Researcher: The target is a nucleotidyl transferase AbiEii/AbiGii toxin family protein from Candidatus Atribacteria bacterium HGW-Atribacteria-1, possibly just one domain.

Target sequence: MQIDIGFNDIVYPRPKLIEYPVILDFPKPHLKGYPAESVVSEKFEAMVKLGLLNSRMKDFYDIWLMMHQFDFEGSKLIEALRRTFTYRKTGVPEGQKLFAKEIYDEKSDRQTLWKAFLNKGDIKHAPDKLSLVAKEIERFLYKPLGAINKSEKFDARWKASGPWRCKKSRL

Starting minibinder sequence: MDIEILEFEPPFSSKSGKRFAASLRMKVNGKPVQVLIVRDSDDDDDIYVYGNSDEDMMEKIAEALSELLQ

Structure prediction before any mutation:
Amino acid sequence: MQIDIGFNDIVYPRPKLIEYPVILDFPKPHLKGYPAESVVSEKFEAMVKLGLLNSRMKDFYDIWLMMHQFDFEGSKLIEALRRTFTYRKTGVPEGQKLFAKEIYDEKSDRQTLWKAFLNKGDIKHAPDKLSLVAKEIERFLYKPLGAINKSEKFDARWKASGPWRCKKSRL
Amino acid sequence: MDIEILEFEPPFSSKSGKRFAASLRMKVNGKPVQVLIVRDSDDDDDIYVYGNSDEDMMEKIAEALSELLQ
């Protein structure tokens, strides 16, 4: 099936086309598409496996952004998490704290890196404290990880920003 | 595949434009799909499309969007 879609097929007022300038300024953009559940799983696995060797503050930001932007299906998320941790041979975390202790310490170099990341990106809507971001990610992942560790189903839905809610089966 | 772009709304971009995230709502074969278009770092030329579709569909969506932006 040939897709014959240009901007002419979409009724966009000319002012709305101006809203694309960041993307349109890229010559020959190379777009790579991924399911949100897979992205969360791969970034989270890397954060667990590498611990303090992973200085990539963007992974914390990206998971935080996606849990506030997307709805997630619990069954799809635990399948993605299970697949990723199995393939990468990383143990699934247990307990409530998911990260190295320095992530929660406001005096650590991790907090300094987080502030630098926010400043470089001019990011104003994320929490100033990395410890708060980590706690939000734990609130998002605690139940899915618990279901994995107990070998249970997780038939819940995450509305953007949460919380997890049990699905109504008859709808 | 029929793609209809409904709404484009940038959630943020850096002042240089080298790091950005933009929300895009669309229909793919008549079904609503939400995607987040992200440039992941200042040094990466790749643009990522994260979305609420399966792996095969996300690959096709990214290819179609890449053609539309050329």

Modeller: All structures and outcomes here are computer predictions, with nothing measured in a lab.

Researcher: Does R19Y+Q34R+Y48T hurt or help binding? Binder Arg19 touches target Phe117, binder Gln34 meets target Gln69 and Phe70, and binder Tyr48 lies against target Lys32 and Tyr34.

Modeller: Neither, by prediction, so the starting design remains the current lead. Binder Tyr19 finds no steady partner, while Arg34 keeps target Phe70 and Thr48 keeps target Tyr34. The pose shifts, and gains elsewhere may offset the losses.

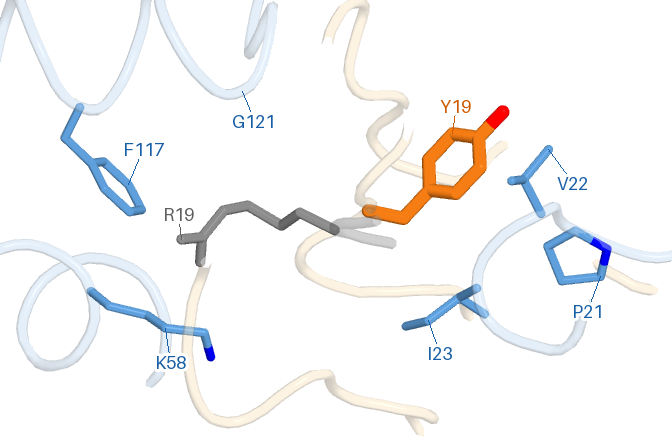
R19Y near target Phe117 and Gly121, with the old side chain gray, the new one orange and target residues blue. Here and below, any dashes link polar atoms that lie close in one sampled model; the text counts only contacts that most of the models share.

Researcher: Is binding better or worse with I47S+S53Q+A62E? Binder Ile47 contacts target Phe26 and Leu31, binder Ser53 grazes target Pro35, and binder Ala62 meets target Leu31 and Lys32.

Modeller: Predicted to be worse. Binder Ser47 keeps its backbone hydrogen bonds but loses both hydrophobic contacts. That may outweigh binder Glu62's new bond to target Gly33, though no mutation is isolated.

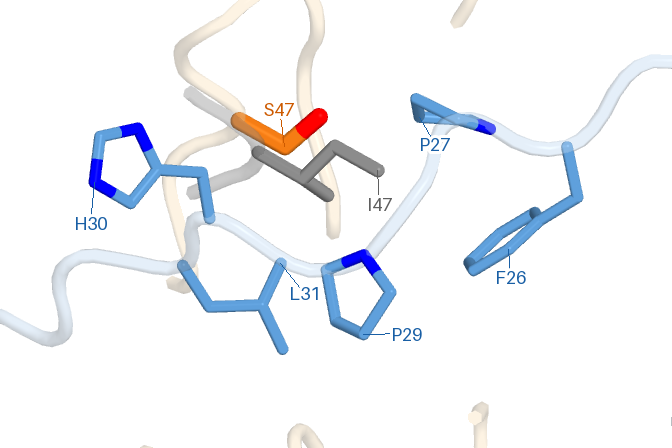
I47S near target Phe26 and Leu31.

Researcher: Does N52K make a stronger or weaker binder? Binder Asn52, in a loop, has no steady partner.

Modeller: A stronger one in the prediction, and it becomes the current lead. Binder Lys52 forms a salt bridge with target Glu37, bonds to Asp71's backbone and lies against Phe70 and Phe72. Its long chain and charged tip probably reach partners asparagine cannot.

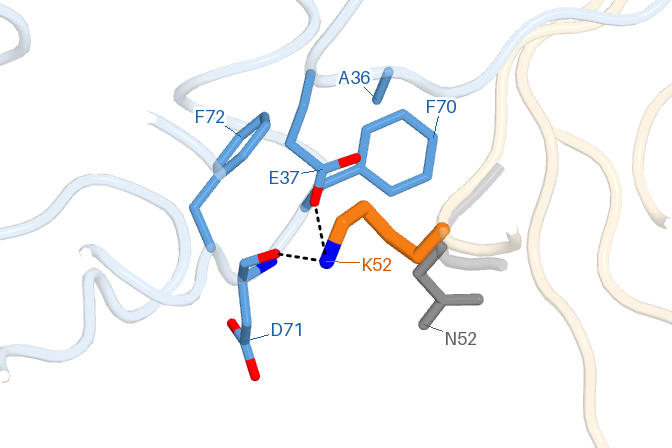
N52K near target Glu37, Phe70, Asp71 and Phe72.

Researcher: Does binding rise with F8Y+Y48D+S66E? Binder Phe8 touches target Ile18, Tyr20, Pro21 and Leu24. Binder Tyr48 meets target Lys32 and Tyr34, and binder Ser66 bonds to target Leu31's backbone.

Modeller: Yes, predicted binding rises, and all three carry forward. Binder Tyr8 keeps only target Pro21, and Asp48 only target Tyr34. Binder Glu66 retains the bond and adds target Pro29 and His30. That wider reach may help, but the credit cannot be divided.

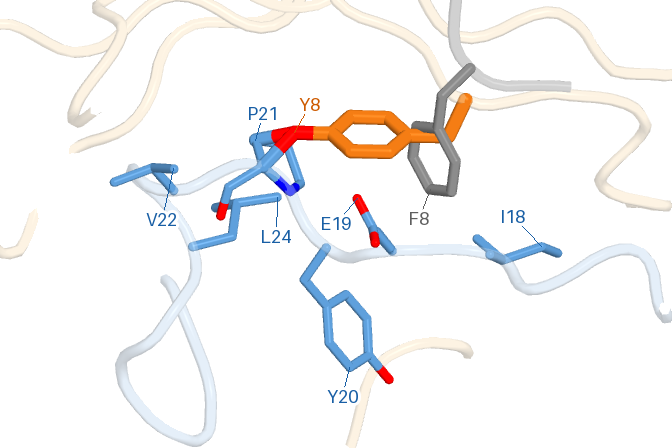
F8Y near target Ile18, Tyr20, Pro21 and Leu24.

Researcher: Does S14Q+S23K+D40W hurt or help? Binder Ser14 has no steady contact, binder Ser23 brushes target Gln69, and binder Asp40 skims target Arg56 and Lys58.

Modeller: Neither, as modelled, so the lead stays. Binder Trp40 nestles among target Lys58, Tyr61, Phe117 and Ile123, while binder Gln14 and Lys23 gain hydrogen bonds. The pose shifts and other contacts disappear, perhaps cancelling those gains.

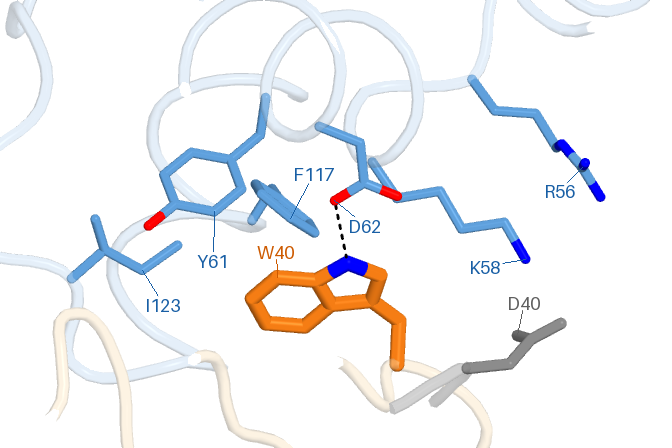
D40W near target Lys58, Tyr61, Phe117 and Ile123.

Researcher: Better or worse with A22S+D46I+Y50V? Binder Ala22 has no steady partner, and binder Asp46 grazes target His30. Binder Tyr50 contacts target Tyr34, Val39 and Met66 and hydrogen-bonds to Asp62.

Modeller: Binding is expected to be worse. Binder Ile46 gains target Lys32, but binder Val50 reaches only target Ala36 and Val39. Losing tyrosine's ring and hydroxyl is a plausible cause, though the other mutations may contribute.

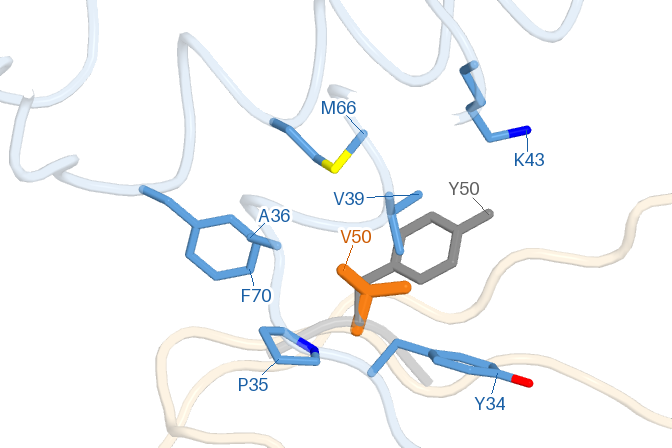
Y50V near target Tyr34, Ala36, Val39 and Met66.

Researcher: Stronger or weaker with I37L? Binder Ile37, on the third strand, rests against target Ile23 and Leu24.

Modeller: Weaker, by prediction. Binder Leu37 holds neither contact. Isoleucine branches closer to the backbone, which suits strands and probably places its bulk better here.

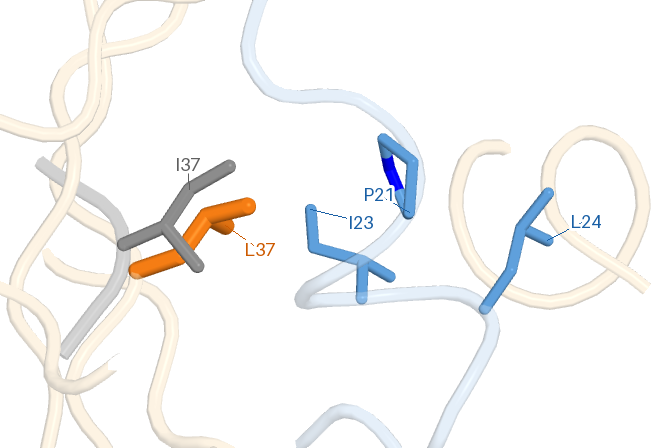
I37L near target Ile23 and Leu24.

Researcher: Does binding rise after S13R? Binder Ser13, on the first strand, has no steady contact.

Modeller: No, computed binding falls. Binder Arg13 reaches target Val22, but the pose shifts and binder Pro11 and Phe12 lose partners. Similar losses occurred without penalty in the Trp40 mutant, so the cause is unclear.

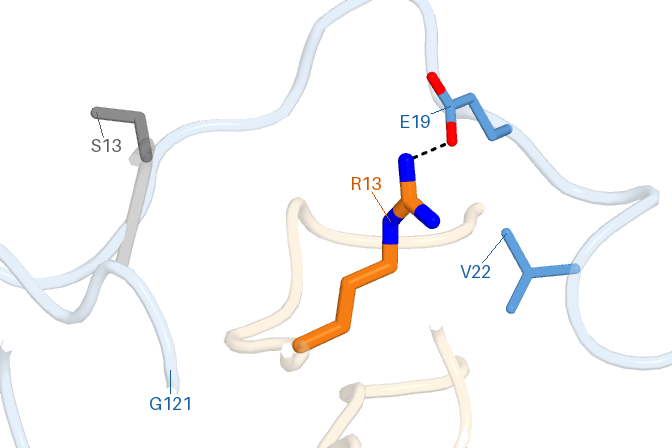
S13R near target Glu19, Val22 and Gly121, with the old binder laid onto the new pose.

Researcher: Does I5V hurt or help? Binder Ile5 also lacks a steady partner.

Modeller: It is predicted to hurt, even though binder Val5 touches target Ile18. The contacts offer no clear explanation.

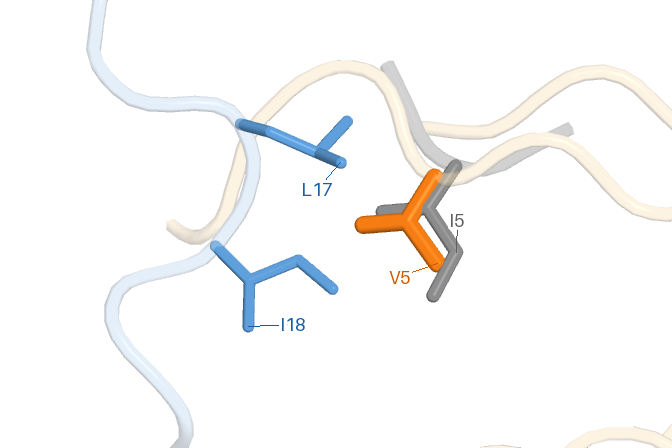
I5V near target Leu17 and Ile18.

Researcher: Is E66Y better or worse? Binder Glu66, on the helix, contacts target Pro29, His30 and Leu31 and bonds to Leu31's backbone.

Modeller: Far worse in the prediction. Binder Tyr66 still touches target Pro29 and Leu31 but loses His30 and the hydrogen bond. Serine and glutamate both make that bond, suggesting it matters more than bulk.

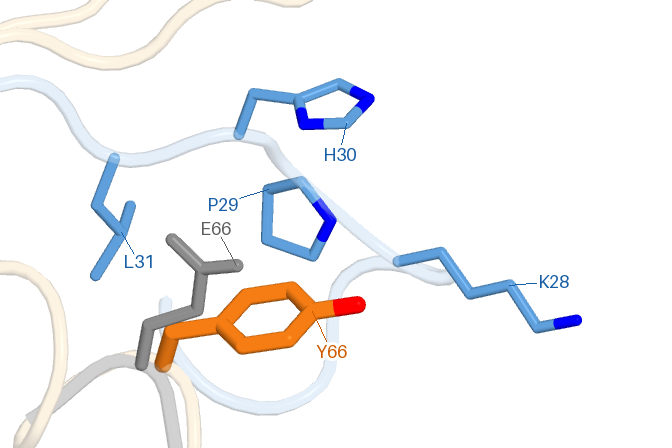
E66Y near target Pro29, His30 and Leu31.

Researcher: Stronger or weaker with P11I? Binder Pro11, in the first strand, touches target Leu65.

Modeller: A stronger predicted binder, which becomes the current lead. Binder Ile11 keeps target Leu65 and adds His125. Neighbouring binder Phe12 moves onto target Tyr61, Gly121 and Ile123. Isoleucine probably suits both the strand and this largely hydrophobic patch better than proline.

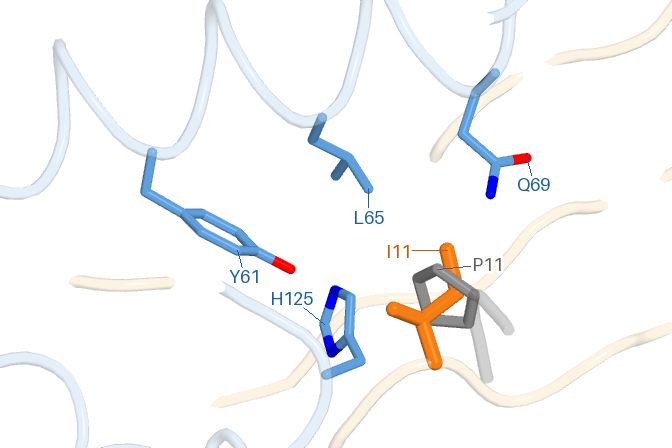
P11I near target Tyr61, Leu65 and His125.

Researcher: Does binding rise with R19V? Binder Arg19 now lies against target Gly121 and Lys120, despite sharing the lysine's positive charge.

Modeller: No, predicted binding falls sharply. Binder Val19 only grazes target Ile23, and binder Phe12 and Ser14 lose target Gly121. Arginine may brace this loop in the current lead. The tolerated Tyr19 came with other mutations, in a design without these Arg19 contacts.

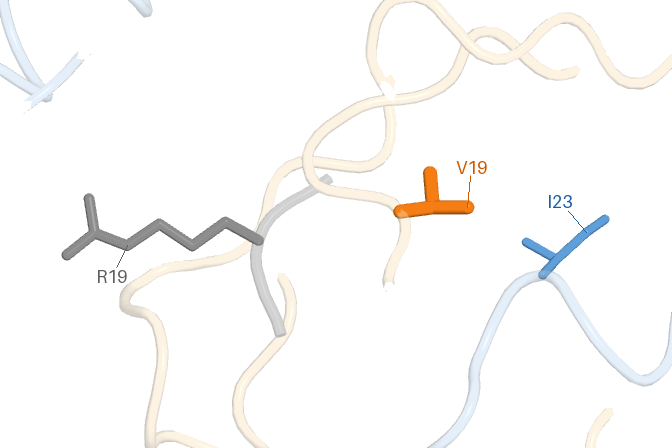
R19V near target Ile23, with the old binder laid onto the new pose.

Researcher: Does G51H hurt or help? Binder Gly51, on the fourth strand, makes backbone hydrogen bonds with target Tyr34 and Ala36.

Modeller: It hurts greatly, as modelled. The bonds survive, and binder His51 contacts target Gly33, Tyr34 and Pro35. However, binder Glu55, Met58 and Ala62 each lose a contact, suggesting the ring crowds out the binder's helix.

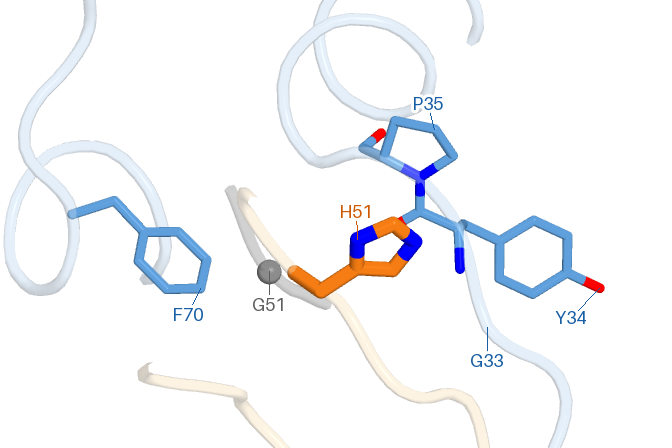
G51H near target Gly33, Tyr34 and Pro35.

Researcher: Better or worse with R19N+I37E+E66N? Binder Arg19 meets target Lys120 and Gly121, binder Ile37 meets target Ile23, and binder Glu66 spans target Pro29 to Leu31.

Modeller: Predicted binding is far worse, and the placement is too uncertain to read contacts from. Each position has already proved sensitive alone, so no single mutation takes the blame.

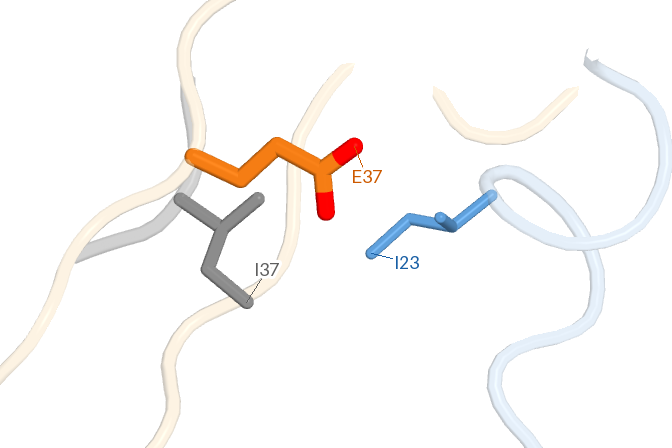
I37E near target Ile23, with the mutant laid onto the earlier design's pose.

Researcher: Stronger or weaker with R19E? It reverses binder Arg19's charge beside target Lys120.

Modeller: Much weaker, by prediction. The pose shifts, and binder Glu19 touches target Leu24 instead of pairing with the lysine. As with valine, binder Phe12 and Ser14 lose target Gly121, so arginine's support for the loop seems to outweigh any repulsion.

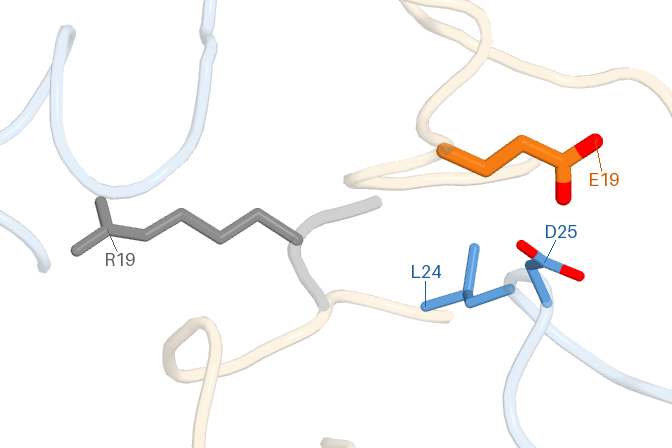
R19E near target Leu24 and Asp25, with the old binder laid onto the new pose.

Researcher: Does binding rise with D45Y+V49A+L69F? Binder Asp45 skims target Phe26 and His30. Binder Val49 touches target Leu31 and pairs with the backbone of Lys32 and Tyr34. Binder Leu69 meets target Ile23.

Modeller: No, computed binding stays about flat, and the lead is unchanged. Binder Ala49 keeps the backbone bonds but loses target Leu31. Binder Phe69 adds that residue and target Tyr20, possibly compensating.

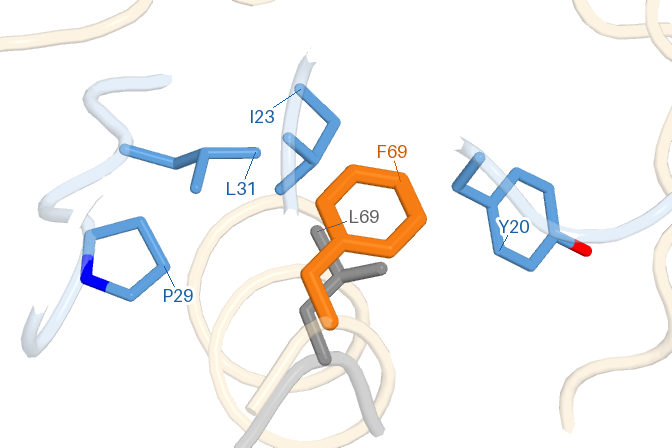
L69F near target Tyr20, Ile23 and Leu31.

Researcher: Does M26L hurt or help? Binder Met26, on the second strand, has no steady target contact.

Modeller: Neither, in the prediction, and it is not kept. Binder Leu26 has no steady contact either, so this position probably matters little to the interface.

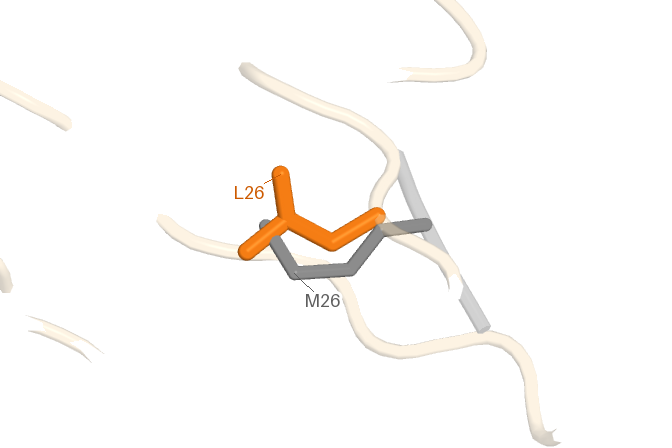
M26L, with no target residue close enough to draw.

Researcher: Which design is best overall?

Modeller: The one carrying F8Y+P11I+Y48D+N52K+S66E. It is predicted to bind far better than the start, with a confidently modelled interface.

Final sequence: MDIEILEYEPIFSSKSGKRFAASLRMKVNGKPVQVLIVRDSDDDDDIDVYGKSDEDMMEKIAEALEELLQ

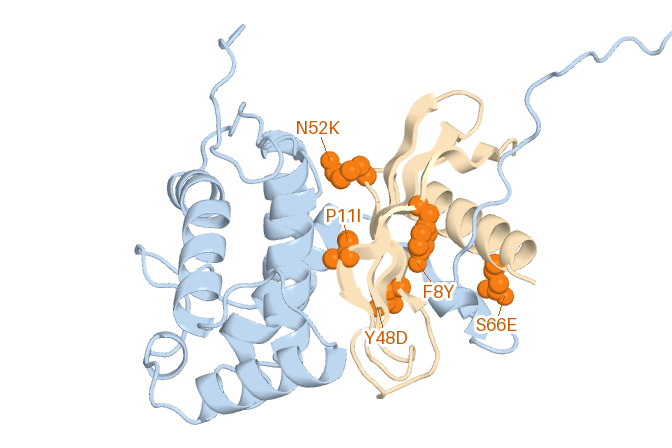
The final complex, with the target pale blue, the binder pale orange and side chains that differ from the start as orange spheres.

Researcher: What does this target want from a binder?

Modeller: The predictions favor a strand, binder Ile47, Val49 and Gly51, pairing its backbone with target His30 through Ala36. They favor glycine at binder position 51 and, less certainly, hydrophobic Ile47 and aromatic Tyr50. Binder Lys52 supplies a long, positive side chain for target Glu37, while binder Glu66 hydrogen-bonds to target Leu31's backbone.

Elsewhere, they favor branched hydrophobic side chains: binder Ile37 against target Ile23, and binder Ile11 against target Leu65 and His125. Binder Phe12, Ser14 and Arg19 gather around target Gly121.

They argue against bulky rings at binder positions 51 and 66, valine or glutamate at 19, and arginine at 13. Even the conservative I37L and I5V lower predicted binding, and extra contacts alone do not reliably raise it.